Mutations in a minibinder against a Brevibacterium ComF family protein

The starting design is a 71-residue minibinder that rests two helices and their connecting loop against a ComF family protein from Brevibacterium. All structures and binding effects described here come from computation, with no experimental measurement behind them.

Target sequence: MGAPRARGPVTAWAAAAADELAELVIPRACVGCGADTVSVCGHCLTGMATETITALPRYGTAAVTAAGSYTGVLRAALVAFKESGRKDLAPLLGLQLARAIITCLQEIPTPGGLVLLVPVPATPKARRARDGNHVAQLCEEAAQLLAADRLRVHTAELLTVRRHRDQVGFGARSRRRNVRGSHALDTRLTPRARHAVSQTTTVLVDDICTTGATLAESARALRAGGILPCGTAVIALAPGSGSLER

Starting design: MKKKKKATPEQIEEAKRMFREVLAHSPKQLIDDNFGSLLIGYVLKEFGLDADSYEAIKKEYEEIKEERKKR

Predicted structure:
Amino acid sequence: MGAPRARGPVTAWAAAAADELAELVIPRACVGCGADTVSVCGHCLTGMATETITALPRYGTAAVTAAGSYTGVLRAALVAFKESGRKDLAPLLGLQLARAIITCLQEIPTPGGLVLLVPVPATPKARRARDGNHVAQLCEEAAQLLAADRLRVHTAELLTVRRHRDQVGFGARSRRRNVRGSHALDTRLTPRARHAVSQTTTVLVDDICTTGATLAESARALRAGGILPCGTAVIALAPGSGSLER
Amino acid sequence: MKKKKKATPEQIEEAKRMFREVLAHSPKQLIDDNFGSLLIGYVLKEFGLDADSYEAIKKEYEEIKEERKKR
């Protein structure tokens, strides 16, 4: 039998093996305590089943409802999801987001049970780094859970981040750290679609609220397009973000 | 078409145990405010359970609610 031919079969085998090894390298262990075989164990999940929090952030004029504070297991889950490739945590974070959304809707009419979740926009760089808009992905997870509660929930990516050259303007590099003016309503929305959205219950969504600057900018961009968010929901409030009264 | 892996009996029992633990120790107000329904959906997703398993988990939820009424 002839010498091995390294061209076709070896290349195909190596690609298949790499795919299988990638799956084996992503372990499932409780993000809170390290228990095997789950993304979160019942004990750690129970610890996150606390009352939701509503606060007025430093920026913006709208209250923000969160599933909890950015600490403990909730913080660990958010960090692992965003930074450590723990995509298996998306359902857990979707559960927490769904809790915040239900709470924020308690005082809001929802005709026909129809609700649009509007995620804050992701920059082009963040979209490439995270394979899309991670807030929108979490909105989809929450929407699936809320459907079981007879709500008709849809994710609507209505916002974009203005292109780099538009934000910088002429000679204004350092001002880009400020998110003010950086969000815009997606220009591909038809007038008919925009009108329909303006008549629908909408909830503006982010994963973490710190100062509220990102949410305030998204809200400004929506209002400029005639869309008034009915509520604002996040998974976590960072320490001190809700202490504006004193 | 991508097929979901079938849950083992051990995975189904672990799902039921997690469900019982969370509901037994969660504040009653959270359960009454639709948390139970959200938790069913979450448990199904976390353990990769299919529609046949949904009815078993829902039955477990209803049994827990009945037991709590006896307290």

On binder helix 1, M18, E21 and V22 cover target C41, G42, H43 and L45, while L30 in the binder's loop lies against target A49 and T50. Helix 2 supplies the broadest contact. Its F35, L38 and Y42 sit on a largely hydrophobic target surface that includes L45, P91, L92, L95, A98, R99, L145 and L146. At one end of that helix, binder N34 and S37 approach target D149. At the other, binder K45 and E46 form salt bridges with target E141 and R28, respectively.

Every mutation is in the binder. Each variant is built on and compared with the baseline, meaning the best design up to that point.

1. F35Y adds a hydroxyl to a helix 2 ring that lies against target A49, L95 and R99. Predicted affinity rises, and this variant becomes the baseline. The tyrosine touches the same target residues, so the contacts alone do not explain the gain. One possibility is that a ring with a polar tip better suits the border between a leucine and a charged arginine.

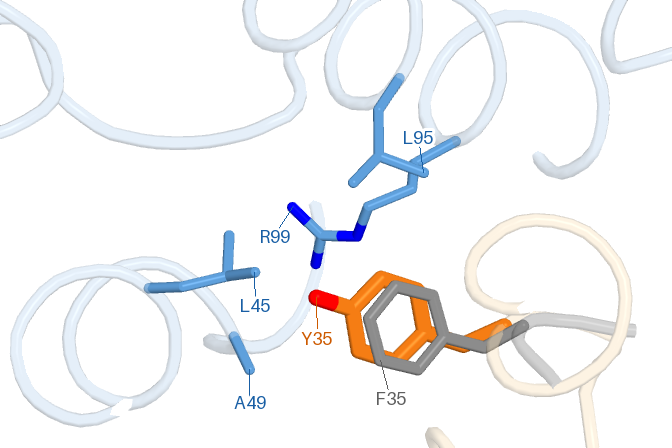
F35Y beside target L45, A49, L95 and R99, with the old side chain in gray, the new one in orange and target residues in blue. In every panel, a dashed line is a polar contact in that particular model; some don't hold up in repeat predictions, and the text doesn't count them.

2. S37R puts a long, positive side chain on helix 2, where the serine only grazes target D149 in the baseline. Predicted affinity is essentially unchanged, and the mutation is not kept. The arginine does form a salt bridge with D149. The cost of ordering a flexible side chain and stripping water from both charges may cancel the attraction.

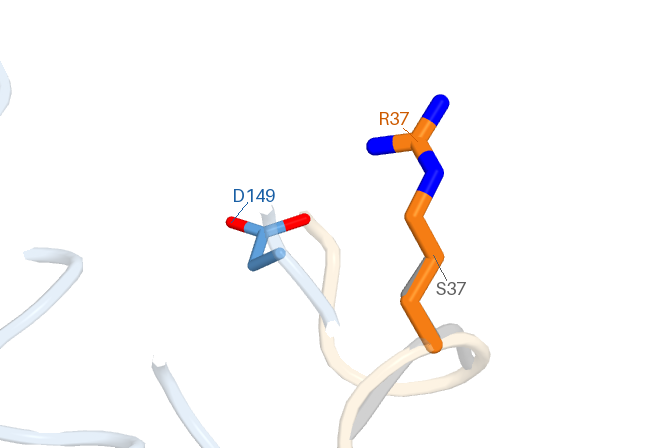
S37R beside target D149.

3. V22Q replaces a compact helix 1 valine, in contact with target L45, with a longer, polar residue. The variant is expected to be a weaker binder, so valine stays. Glutamine still touches L45 and adds packing and a hydrogen bond with target T46, but binder L30 loses its contact with target T50. The new bond apparently does not repay the disturbance to the neighbouring loop or the loss of a nonpolar partner for the leucine.

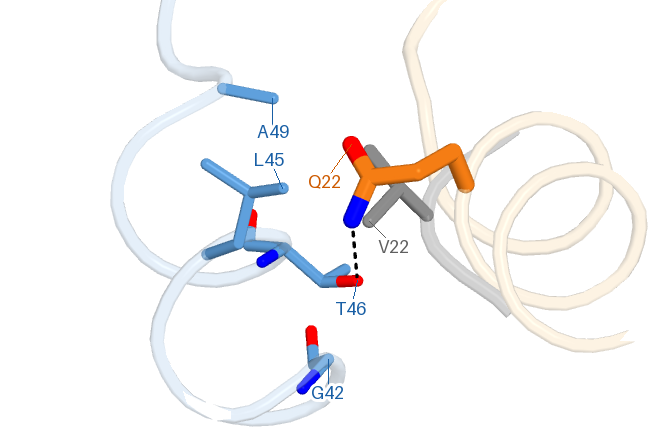
V22Q with target G42, L45, T46 and A49.

4. E21D shortens an acidic side chain on helix 1 that rests against target G42 and H43 and hydrogen bonds to the H43 backbone. The predicted effect is neutral, and the baseline keeps glutamate. Aspartate retains only the G42 contact, which suggests that reaching H43 contributes little in this version of the design.

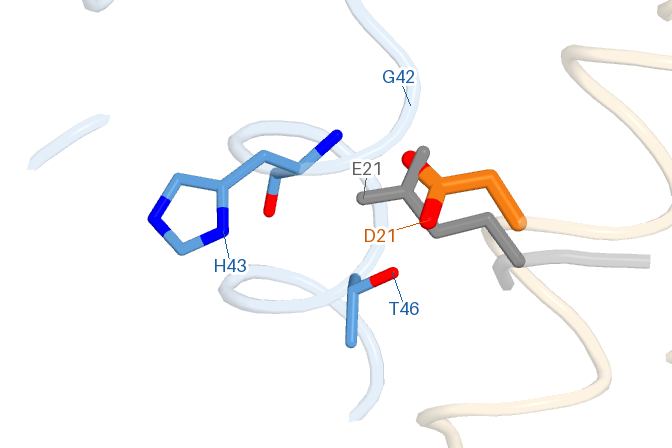
E21D with target G42, H43 and T46.

5. L39K and K45H change helix 2 together. Binder L39 lightly touches target L45 and L95, while binder K45 lies on target P91, pairs with E141 and hydrogen bonds to Q144. Predicted affinity falls sharply, and both mutations are discarded. The variant cannot be placed reliably on the target, so its contacts are unknown. Lysine at 39 would bring charge close to two leucines, and the shorter, mostly neutral histidine would struggle to replace the salt bridge. Either could be responsible.

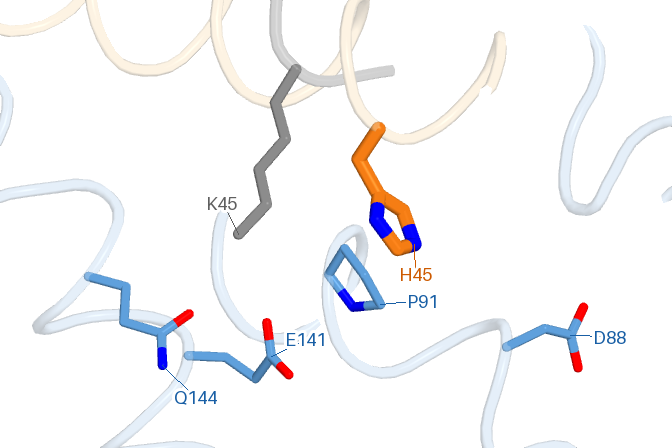
K45H with target D88, P91, E141 and Q144.

6. V22Y puts a large aromatic ring in place of the valine that meets target L45. It is predicted to diminish binding and is set aside. Tyrosine lies against target A49 and gives up L45. Together with the glutamine result, this suggests that the site suits a compact hydrophobic residue and that longer side chains fit it less well.

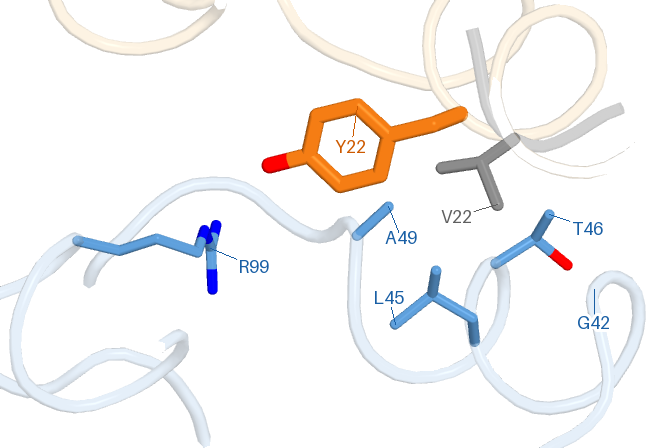
V22Y with target G42, L45, T46, A49 and R99.

7. N34D and L38M alter successive turns of helix 2. The asparagine touches target I102, and the leucine sits among target A98, R99, I102, L145 and L146. The predicted effect is positive, and both mutations enter the baseline. Aspartate keeps the I102 contact and methionine keeps A98, R99 and L145, while binder L30 loses target A49. With contacts lost and none added, the reason is unclear. Flexible methionine may settle with less strain, or aspartate may benefit from the positive charge of nearby target R150, but the variant does not separate the two.

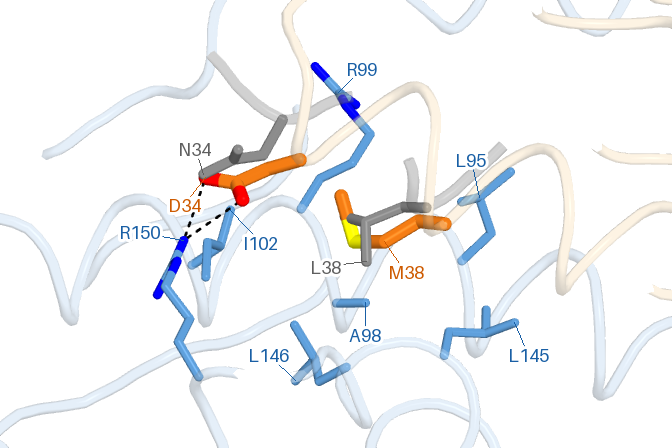
N34D and L38M with target A98, R99, I102, L145, L146 and R150.

8. S26L and M38W enlarge a loop serine that skims target T46 and A49, and the methionine seated against target A98, R99 and L145. This variant is expected to be a much weaker binder and is not carried forward. No dependable bound arrangement emerges for it. A rigid tryptophan may be too bulky for a site that accepts leucine and methionine, although leucine at 26 could also crowd the loop.

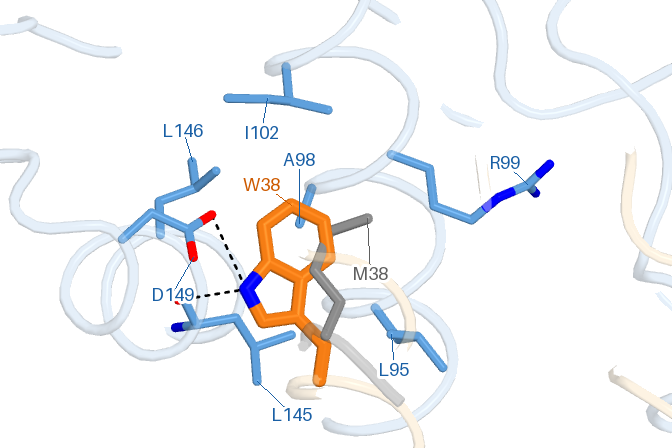
M38W with target L95, A98, R99, I102, L145 and L146.

9. Q29S shortens a loop glutamine that has only marginal contact with target E51. Predicted affinity falls, and glutamine is retained. Serine makes a hydrogen bond to E51, and binder D34 gains contact with target D149. That second contact brings two acidic groups together and may be unfavorable, but the cause is uncertain. As with V22Q, an added hydrogen bond does not ensure a better prediction.

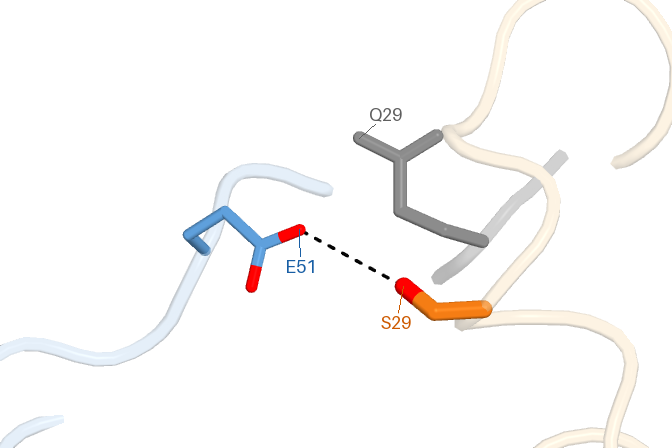
Q29S beside target E51.

10. M18S exchanges a helix 1 methionine, which in this baseline leans on target L45, for a small polar residue. The predicted effect is strongly negative, so methionine stays. Serine only brushes target G42, and a new contact between binder M38 and target L146 does not compensate. Because this mutation is made alone, it points directly to position 18, which probably needs nonpolar reach to cover target L45.

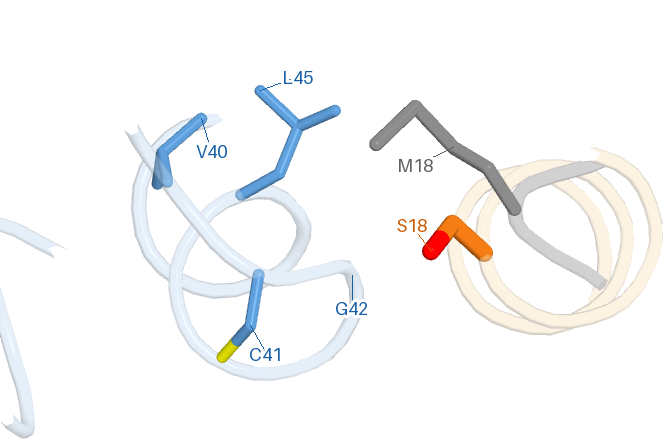
M18S with target V40, C41, G42 and L45.

11. E21D and D34N shorten the glutamate lying against target G42 and H43 and restore the original asparagine beside target I102. The pair is predicted to diminish binding greatly, and the baseline stands. Binder D21 only grazes target T46, while N34 touches target I102 and D149. In the binder's loop, Q29 gains a hydrogen bond to target E51 as L30 loses contact with it. E21D was neutral in variant 4, which hints that the charge at 34 matters. However, the baseline has since changed and D21 now loses G42 as well, so both mutations may contribute.

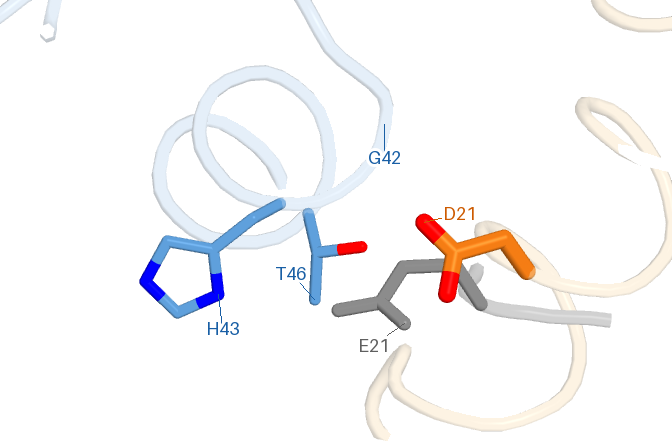
E21D beside target G42, H43 and T46.

12. Y35R and L39D introduce two charges on helix 2, replacing the tyrosine that rests on target R99 and the leucine at the fringe of target L45 and L95. Predicted affinity drops steeply, and neither is kept. The model gives no trustworthy placement for this variant. Arginine would face the like charge of R99, and aspartate would sit beside hydrophobic side chains. Both variants that put a charge at 39 fare badly, though each carries another mutation that could account for it.

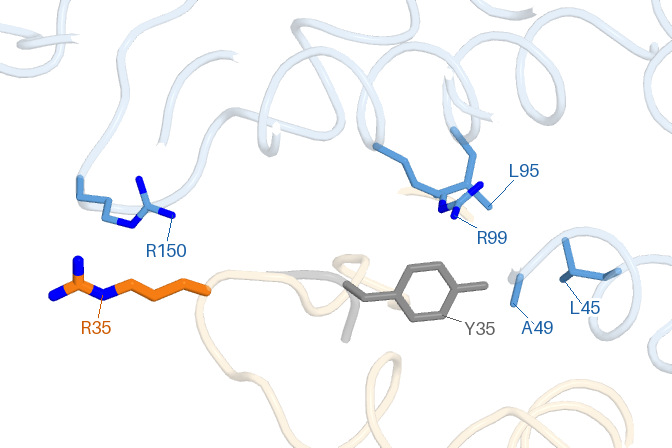
Y35R, with the variant laid onto the earlier design's pose, near target L45, A49, L95, R99 and R150.

13. L30S and E46N act on separate parts of the interface. The loop leucine lies on target T50 and E51, and the helix 2 glutamate forms a salt bridge with target R28 and a hydrogen bond to the backbone of target S39. The result is expected to be a far weaker binder and is dropped. Serine has no lasting contact with the target and asparagine scarcely reaches S39, although binder M38 picks up target L146. Losing a hydrophobic contact and a polar anchor at once probably explains the fall, with the share of each unknown.

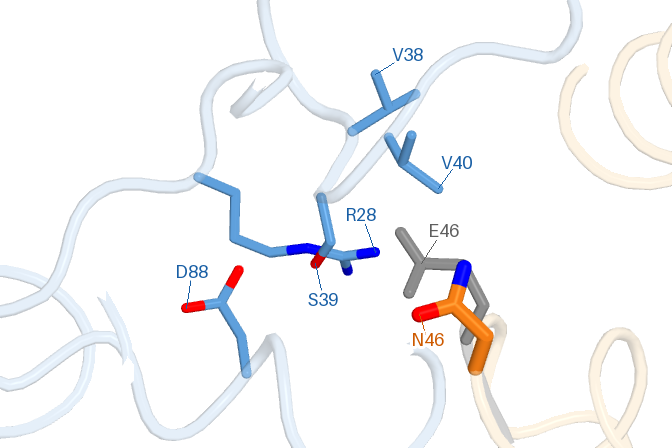
E46N with target R28, V38, S39, V40 and D88.

14. E21N and M38D remove the charge from the residue beside target G42 and H43 and put a charge where methionine meets target A98, R99 and L145. The predicted effect is negative and large, leaving the baseline as it is. The bound position is too uncertain for contacts to be read. Burying a short carboxylate on a mostly nonpolar surface is usually costly, making M38D a plausible cause, but E21N is not tested alone.

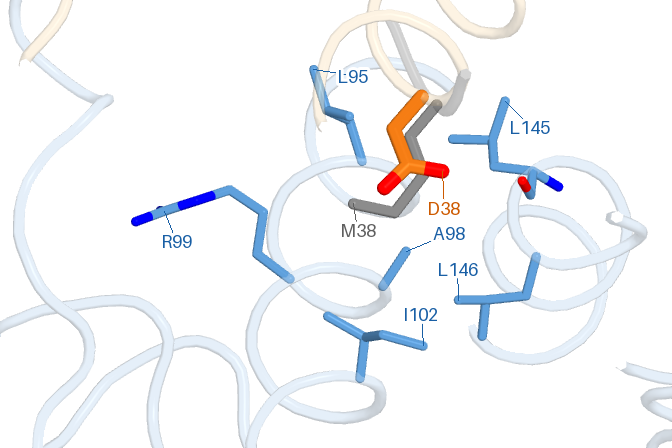
M38D, with the variant laid onto the earlier design's pose, among target L95, A98, R99, I102, L145 and L146.

15. S26A and S37R replace two serines. The one in the loop lightly touches target T46 and A49, and the one on helix 2 now has no consistent target contact. Together they are predicted to boost binding, and the variant becomes the baseline. Alanine makes the same faint contacts as serine. Arginine lies against target A148 and comes close to the like charge of target R150, so the contacts offer no simple explanation. S37R was neutral in variant 2, but the binder now has D34 a turn away, which may help balance the two arginines. The gain could equally come from the less polar alanine.

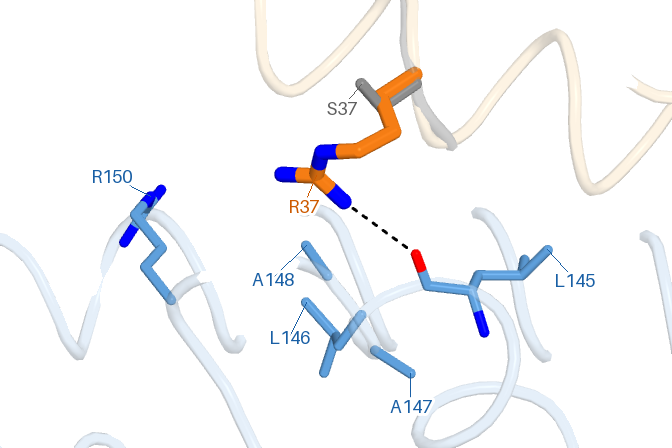
S37R with target L145, L146, A147, A148 and R150.

16. G41K adds a long, charged side chain to helix 2, where glycine just brushes target L145. Predicted affinity falls, and glycine remains. Lysine packs against L145 and hydrogen bonds to the backbone of target Q144 and A147, while binder M18 and M38 gain contacts with target C41 and L146, respectively. Binder R37 is no longer close to target R150, but binder D34 also loses the salt bridge it makes with R150 in the baseline. Making room for lysine may shift the helix, at a cost that the added contacts do not cover.

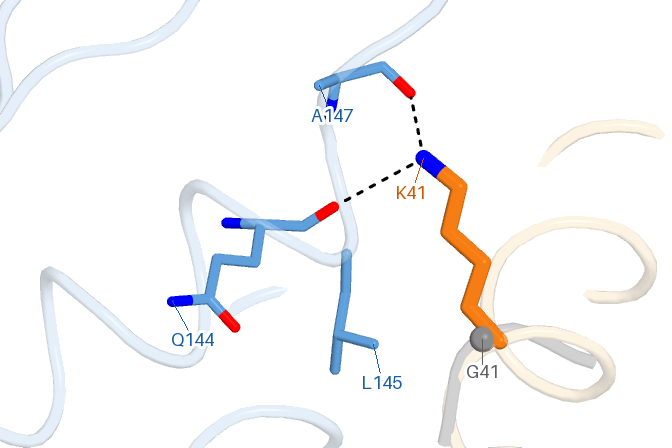
G41K with target Q144, L145 and A147.

The best design overall is variant 15, which carries S26A, N34D, F35Y, S37R and L38M. It is expected to be a much stronger binder than the starting design, and its interface is modelled with confidence.

Final design: MKKKKKATPEQIEEAKRMFREVLAHAPKQLIDDDYGRMLIGYVLKEFGLDADSYEAIKKEYEEIKEERKKR

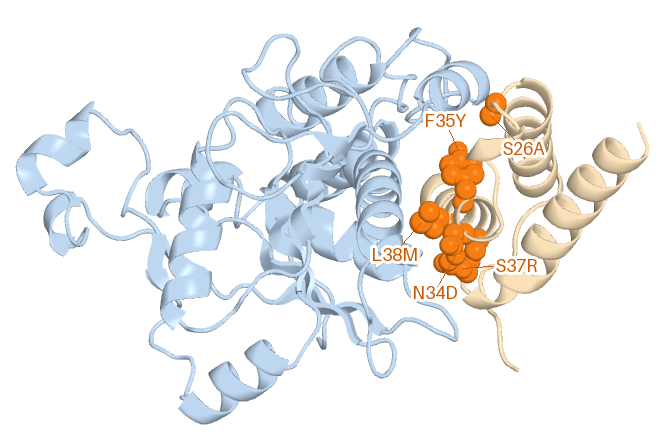
The whole final complex, with the target in pale blue, the binder in pale orange and the side chains that differ from the start as orange spheres.

For this target, the predictions favor hydrophobic side chains of well-matched size at the centre of the interface. Target L45 is best covered by a long nonpolar residue at binder position 18 and a compact one at 22. On helix 2, tyrosine is preferred to phenylalanine at 35, against target R99, and position 38 accommodates leucine or methionine against target A98, R99 and L145. Binder Y42 spans target L45, P91, L92 and L95 and looks central, although it is never mutated.

Around that centre, the favored design has an acidic binder residue at 34 paired with target R150, lysine at 45 reaching target E141 and Q144, and glutamate at 46 bonded to the target S39 backbone. It also keeps binder E21 on target G42 and H43, L30 on target T50 and E51, and the combination of A26 and R37. Support for these choices comes mostly from paired mutations, so their individual worth is uncertain.

The predictions argue against serine at binder positions 18 or 29, longer residues at 22 and lysine at 41. More tentatively, they disfavor charge at 35, 38 or 39 and a bulky ring at 38. An extra hydrogen bond or salt bridge is not enough by itself to raise predicted affinity, and is best judged alongside what it displaces.